Q: The target is an FlgD Ig-like domain-containing protein from unclassified Elusimicrobiota: MNYIASTLALSALLAAPASAAFKLTEVSPRVFSPREGNTAISRAWFRFSNPEGAEVTIRIFDINGRLVRRNLEYSGADMFWNGRDQGGALVKGGVYIYQIESGDKVLTGTVVVAI

The starting binder is a nanobody: EVQLVESGGGLVQAGGSLRLSCAASGSIAGALVVGWYRQAPGKQRVVVASIERNGRTFYSNSVKGRFTISRDNAKNTVYLQMNSLKPEDTAVYYCWLLENIGSNYWGQGTQVTVSS

A model of the two together, with the target as the first chain:
Amino acid sequence: MNYIASTLALSALLAAPASAAFKLTEVSPRVFSPREGNTAISRAWFRFSNPEGAEVTIRIFDINGRLVRRNLEYSGADMFWNGRDQGGALVKGGVYIYQIESGDKVLTGTVVVAI
Amino acid sequence: EVQLVESGGGLVQAGGSLRLSCAASGSIAGALVVGWYRQAPGKQRVVVASIERNGRTFYSNSVKGRFTISRDNAKNTVYLQMNSLKPEDTAVYYCWLLENIGSNYWGQGTQVTVSS
């Protein structure tokens, strides 16, 4: 009885880590306006499930591959980009590339800064 | 290296339509983003439209509702359908492909001239 329950719990643990891994769920807005006062539209928000608390790094590159921002900041459980480079200067309007790293996962996509 | 060759530019009257094509020498299916930029005389090259690998599109405010980006992965070709053209759309249009961070390619450009 108890040994069978322990075996089932071990099997569930092995399955659960794979299903509980980091997963990006939303990047919104995809086009954001850094000059606006409302942070819901003045920032690109990165939402993800991360139940095991793995380290998450998000970098921003310009279209020429130059690093614009080394690592984004948390706000609560989410991360965000406010359209500023590493030195705090507002970037030019246009397409930017995000790279998300967590464990062995590398995800890439784009956001657009509207100036 | 991926080569990009634009075609379909030319002279058109205001209110008219034009379809740009961009033939890639390699696969576009895996590219992070493909799209179109334009450069008017004396201006910076600016984004017009783009399409991500997952099919999401972006349009600049000046062209939204008038231009449509699409792609044909089997032909490795990107299109820009331009409707309701205005003189302000006059520019050299460049095809652009982002393969990976630090690996992007530009076409030579095709002139679009919209007469009033």

How does it sit?

A: It lies across several target strands and nearby loops. Numbering each chain sequentially, CDR1 meets target Thr108 and Thr110, while CDR2 meets Arg30, Val31, Thr110 and Val112. CDR3 and the framework cover a largely hydrophobic target patch of Phe61, Ile63, Val95 and Ile97. All structures and outcomes here are computed predictions, not laboratory measurements.

Q: What does Glu52Trp do in the binder's CDR2?

A: Predicted affinity decreases sharply. Glu52 forms a salt bridge with target Arg30 and a hydrogen bond to Thr110. Bulky, uncharged tryptophan cannot replace that pairing, which may be why the mutant has no reliable pose.

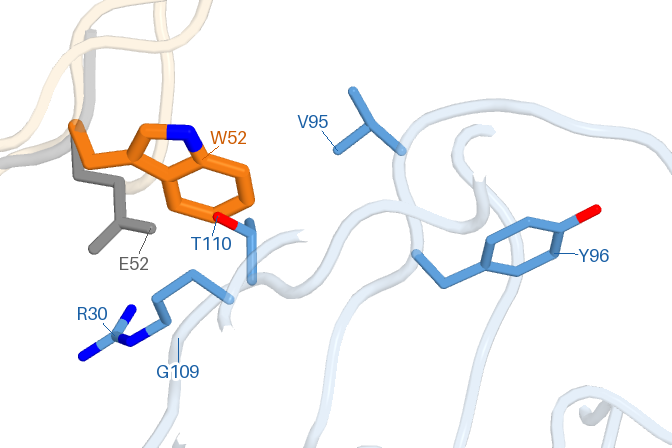
Glu52Trp is shown near target Arg30 and Thr110, with the old side chain gray, the new one orange and target residues blue. These views use one predicted model apiece and draw its polar contacts as dashes; the description keeps to bonds found in a majority of the models.

Q: And Phe58Leu, in the same loop?

A: It scores level with the start and is not kept. Leucine preserves phenylalanine's contacts with target Val31 and Val112 and adds Arg30, so an aromatic ring seems unnecessary. Elsewhere, binder Glu52 gains a hydrogen bond to the target's Thr110 backbone, while Ile101 loses target Gln99.

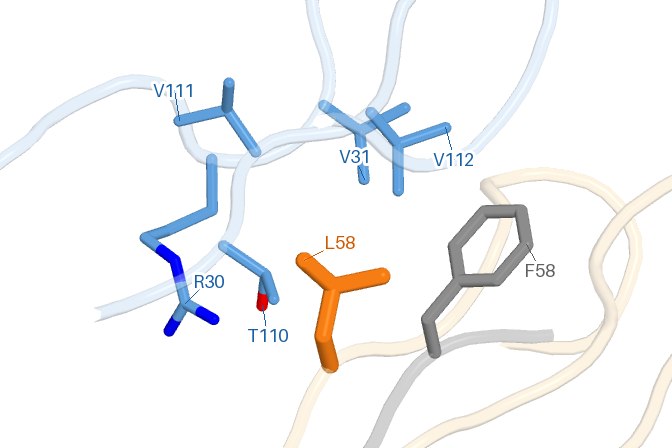
Phe58Leu is shown with target Arg30, Val31 and Val112.

Q: What about Asn54Asp, also in CDR2?

A: Predicted affinity hardly moves. Neither side chain holds a steady target contact, so the added negative charge apparently finds no partner.

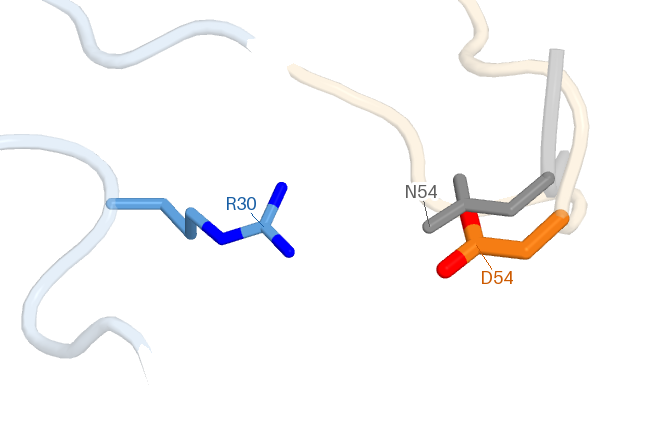
Asn54Asp is shown with target Arg30.

Q: How do Leu32His and Val33Ser fare together in CDR1?

A: They are expected to hurt badly. Leu32 rests against target Thr108 and Val33 against Thr110. With both made polar, no dependable pose emerges, though this mutant cannot separate their effects.

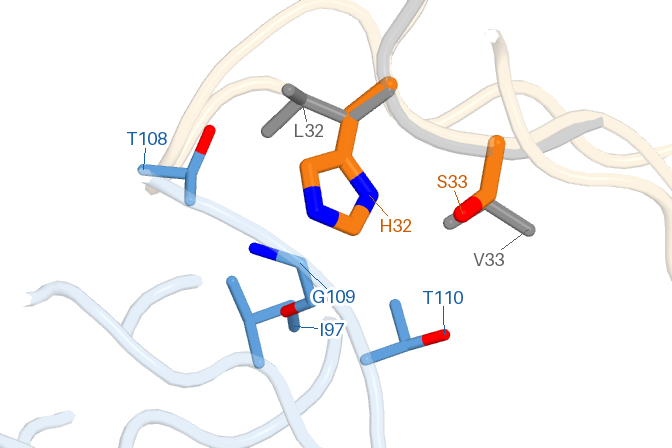
Leu32His and Val33Ser are shown with target Thr108 and Thr110.

Q: What happens with Asn54Ser?

A: The mutant is about as likely to bind as the start, by the model. Serine, like asparagine, makes no lasting contact, suggesting this position contributes little. Asn54 stays.

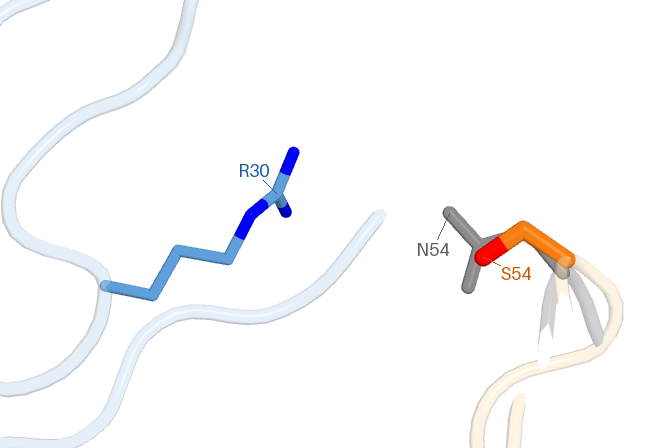
Asn54Ser is shown with target Arg30.

Q: And Leu32Trp with Glu52Ser?

A: The pair is predicted to diminish binding greatly. A large ring replaces the leucine against target Thr108, and serine gives up the salt bridge to Arg30. Either could explain why the complex becomes uncertain.

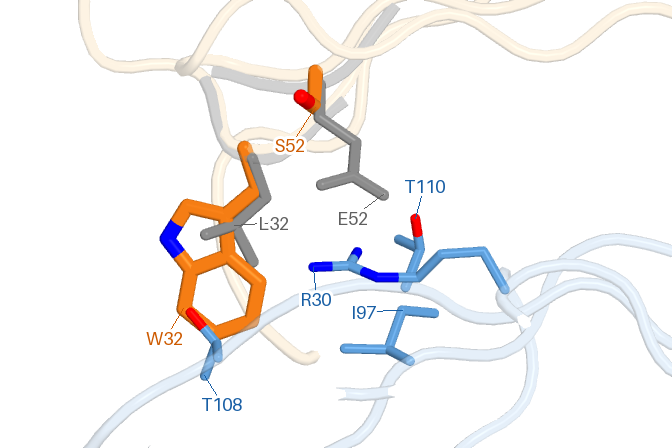
Leu32Trp and Glu52Ser are shown with target Arg30, Thr108 and Thr110.

Q: What does Leu32His do alone?

A: It scores far below the start. This change is enough to unsettle the pose without Val33Ser. Leucine's nonpolar branches probably fit against target Thr108 better than a flat, polar ring does.

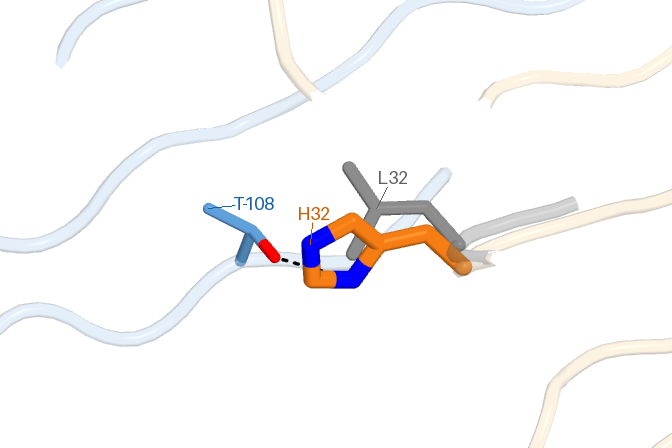
Leu32His is shown with target Thr108.

Q: How about Phe58Trp?

A: Predicted affinity decreases steeply, and the binder has no clear placement. The space by target Val31 and Val112 accepts phenylalanine or leucine, so tryptophan may simply be too large.

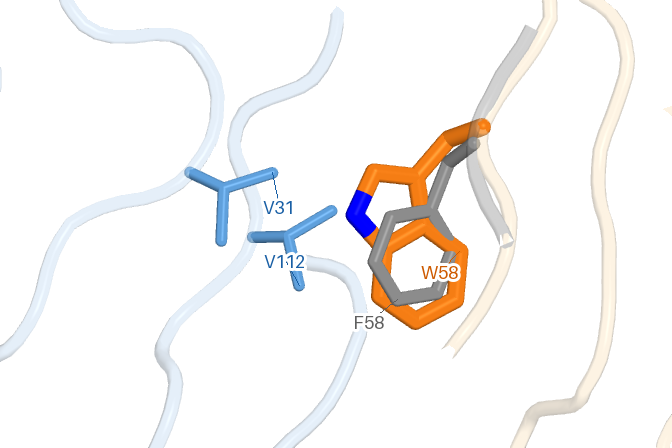
Phe58Trp is shown with target Val31 and Val112.

Q: What about Glu52Leu with Arg56Tyr in CDR2?

A: The mutant is much less likely to bind, by the model. Binder Arg56 lies against target Arg30, so tyrosine would remove a potential repulsion, but leucine sacrifices Glu52's salt bridge and hydrogen bond. No credible pose remains, and the effect of tyrosine alone is unknown.

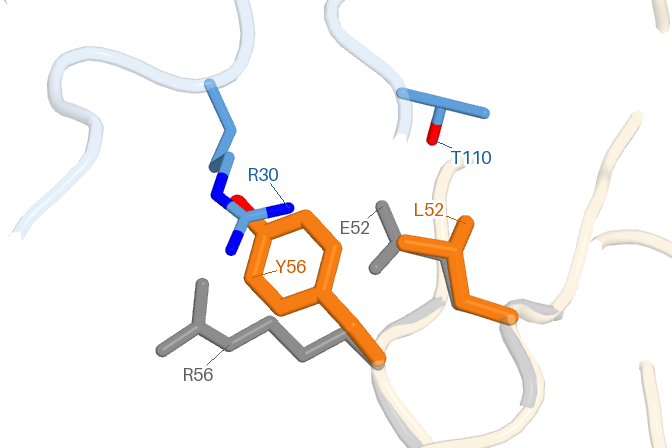
Glu52Leu and Arg56Tyr are shown with target Arg30 and Thr110.

Q: And Val33Ala with Val34Met in CDR1?

A: These are expected to help, and the mutant becomes the best design so far. Alanine only grazes target Thr110, where valine packs against it, and neither residue at 34 steadily touches the target. The contacts do not explain the gain.

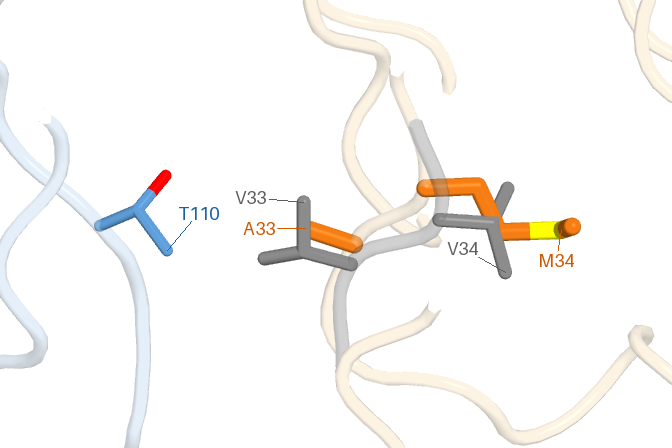
Val33Ala and Val34Met are shown with target Thr110.

Q: On that background, what does Ile101Phe do in CDR3?

A: It is predicted to diminish binding severely. Isoleucine nestles among target Phe61, Ile97 and Gln99, while phenylalanine yields no trustworthy pose. Both are hydrophobic, so size or shape is the likely problem.

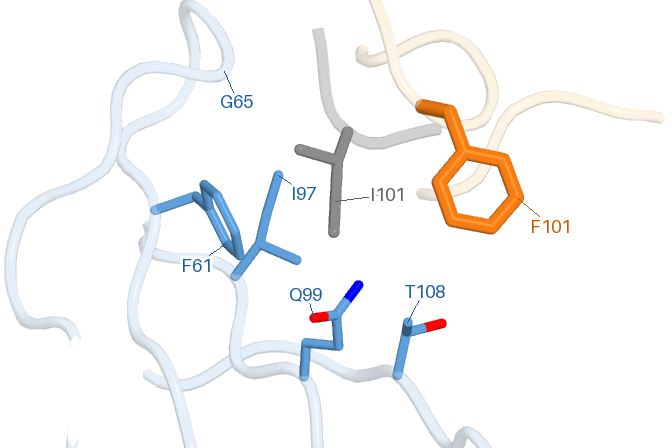
Ile101Phe is shown with target Phe61, Ile97 and Gln99.

Q: What if Ala33Val restores the original residue?

A: That scores below the best design so far, so Ala33 stays. Valine again presses on target Thr110; binder Tyr37 gains contact with target Ile63, while Val47 loses target Val95. Since Met34 is unchanged, alanine itself appears to help, perhaps by letting the surfaces settle together.

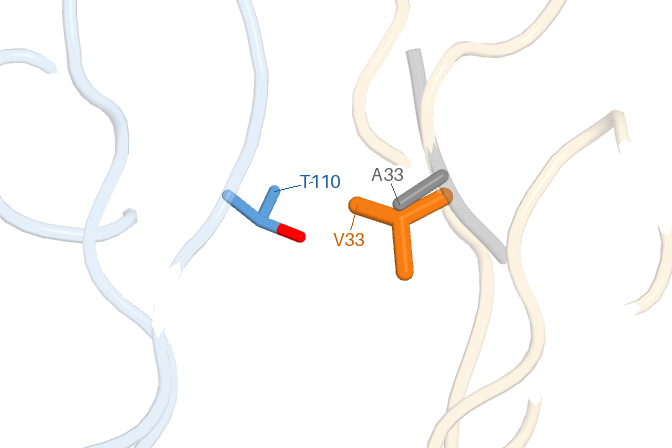
Ala33Val is shown with target Thr110.

Q: How does Leu32Pro fare?

A: Predicted affinity decreases markedly, leaving the pose unresolved. Proline is nonpolar, but it probably cannot reach target Thr108 as leucine does, and it may distort CDR1.

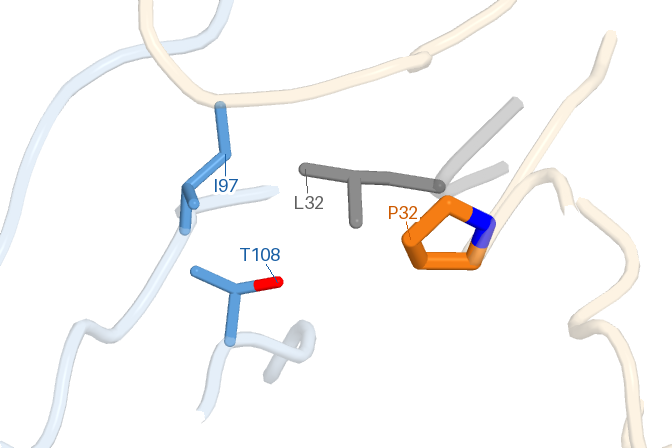
Leu32Pro is shown with target Ile97 and Thr108.

Q: What about Leu32Glu with Gly102Arg, in CDR1 and CDR3?

A: Together they are expected to hurt considerably. One puts a charge against target Thr108, and the other adds a long side chain where glycine skims target Asn64 and Gly65. Either might account for the lack of a convincing pose.

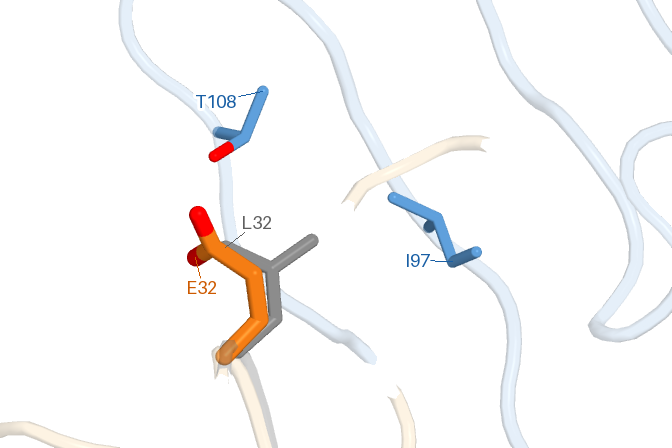
Leu32Glu is shown with target Ile97 and Thr108.

Q: And Gly102Thr alone?

A: It scores far below the best design so far, with no settled pose. There may be little room beside target Asn64 and Gly65, or CDR3 may need a backbone bend that glycine allows.

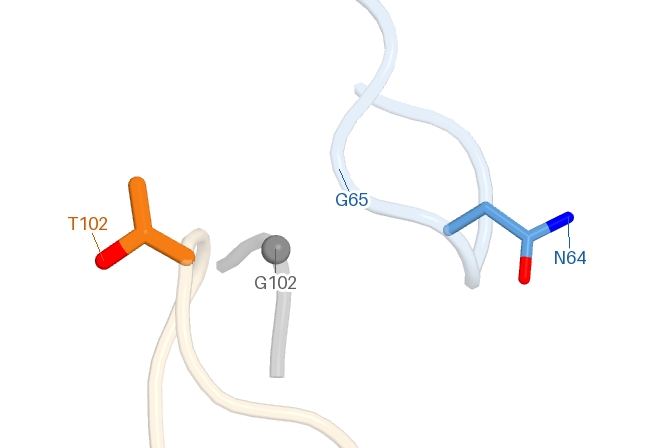
Gly102Thr is shown with target Asn64 and Gly65.

Q: What do Phe58Val and Ile101Leu do together?

A: By the model, they make the binder far less likely to bind. Valine shortens the reach toward target Val31 and Val112, while leucine shifts the branch facing Phe61 and Ile97. Both seem conservative, yet the pose becomes doubtful, and neither can be singled out.

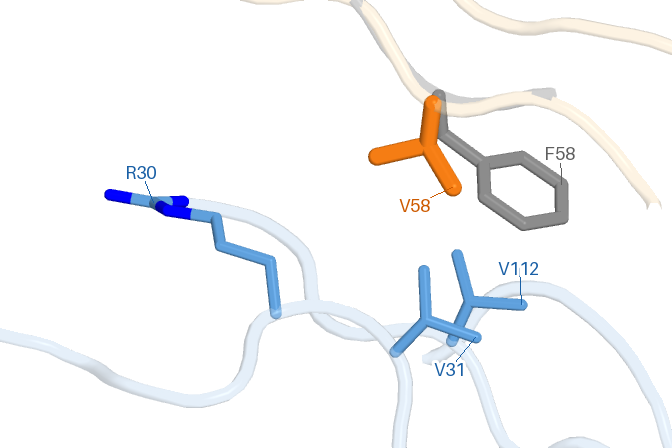
Phe58Val is shown with target Arg30, Val31 and Val112.

Q: And Arg53Glu with Phe58Ile in CDR2?

A: This pair is predicted to diminish binding heavily. Arg53, which only brushes target Thr108, reverses its charge, and isoleucine branches close to the backbone where phenylalanine extends to target Val31 and Val112. No firm pose shows which matters more.

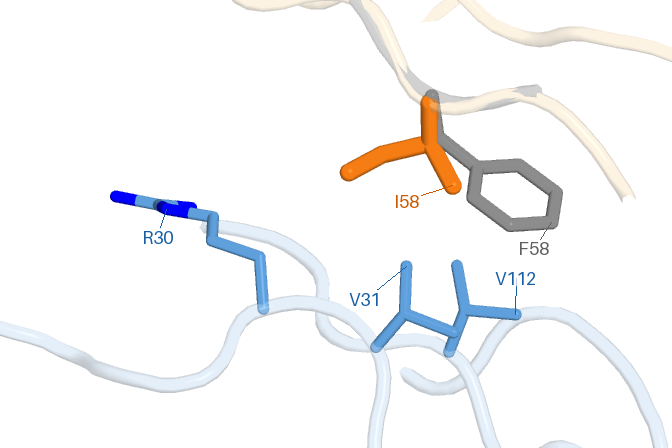
Phe58Ile is shown with target Arg30, Val31 and Val112.

Q: What does Phe58Met do?

A: Predicted affinity increases, making this the best design so far. Methionine keeps target Val31 and Val112 and adds Arg30. Leucine makes those contacts too, so the advantage may lie in a flexible, unbranched fit. In the framework, Tyr37 gains a hydrogen bond to the target's Val95 backbone, and Val47 shifts from target Val95 to Gly94. Binder Ile101 loses target Gln99.

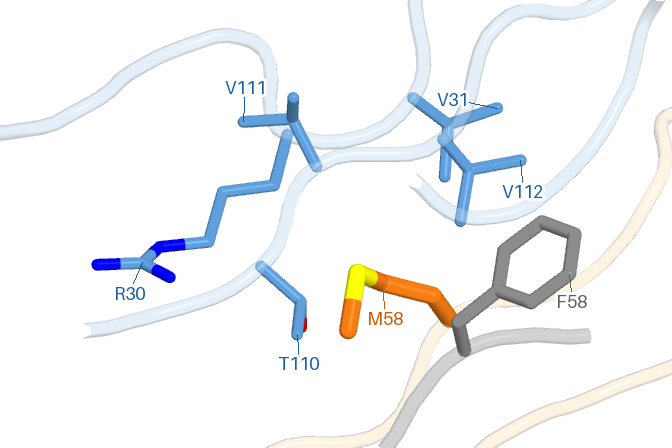
Phe58Met is shown with target Arg30, Val31 and Val112.

Q: How about Asn104Val in CDR3?

A: It is predicted to boost binding and is kept. Asparagine's hydrogen bond to target Asn64 gives way to valine packing against Ile63, and binder Ile101 regains target Gln99. Covering more hydrophobic surface plausibly outweighs a hydrogen bond that water could also supply.

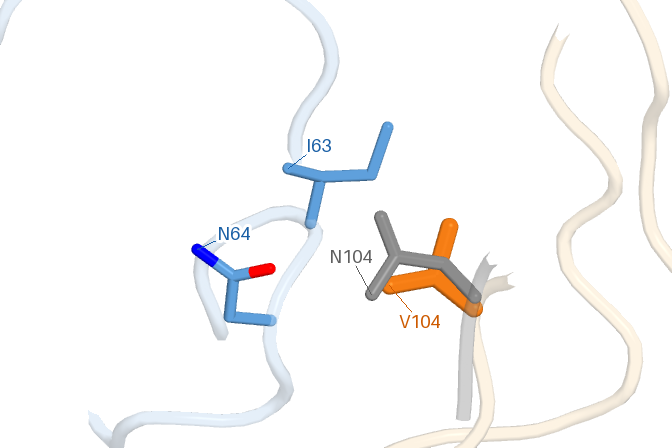
Asn104Val is shown with target Ile63 and Asn64.

Q: Which design comes out best overall?

A: The one carrying Val33Ala, Val34Met, Phe58Met and Asn104Val, which scores far above the start and has a confidently predicted interface: EVQLVESGGGLVQAGGSLRLSCAASGSIAGALAMGWYRQAPGKQRVVVASIERNGRTMYSNSVKGRFTISRDNAKNTVYLQMNSLKPEDTAVYYCWLLENIGSVYWGQGTQVTVSS

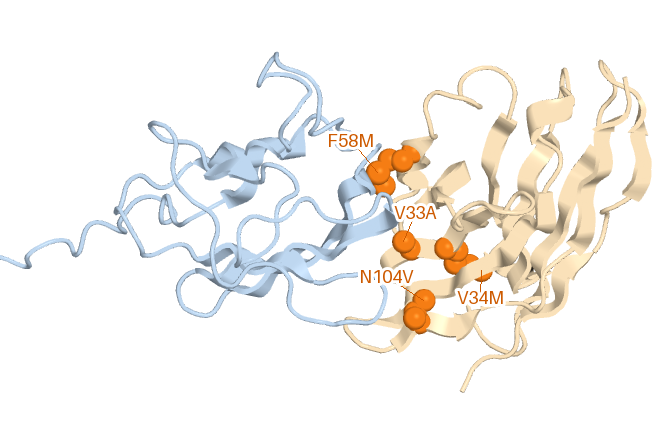
The final complex is shown with the target pale blue, the binder pale orange and the changed side chains as orange spheres.

Q: What does this target want from a binder?

A: The predictions favor closely fitted hydrophobic side chains alongside an acidic anchor. Binder Tyr37, Trp96, Val104 and Trp106 surround target Ile63, with Tyr37 and Trp96 also covering Val95. Binder Leu98 and Ile101 meet target Ile97, and Ile101 reaches Phe61 and Gln99. Glu52 supplies the anchor, pairing with target Arg30 and hydrogen bonding to Thr110.

Around these, the model prefers leucine at binder position 32 against target Thr108, small alanine at 33, flexible methionine at 58 against target Val31 and Val112, and glycine at 102. Position 54 tolerates the small polar residues tried. The predictions argue against removing the acid at 52, replacing Leu32, enlarging the rings or side chains at 58 and 101 to tryptophan and phenylalanine respectively, or putting a side chain at 102.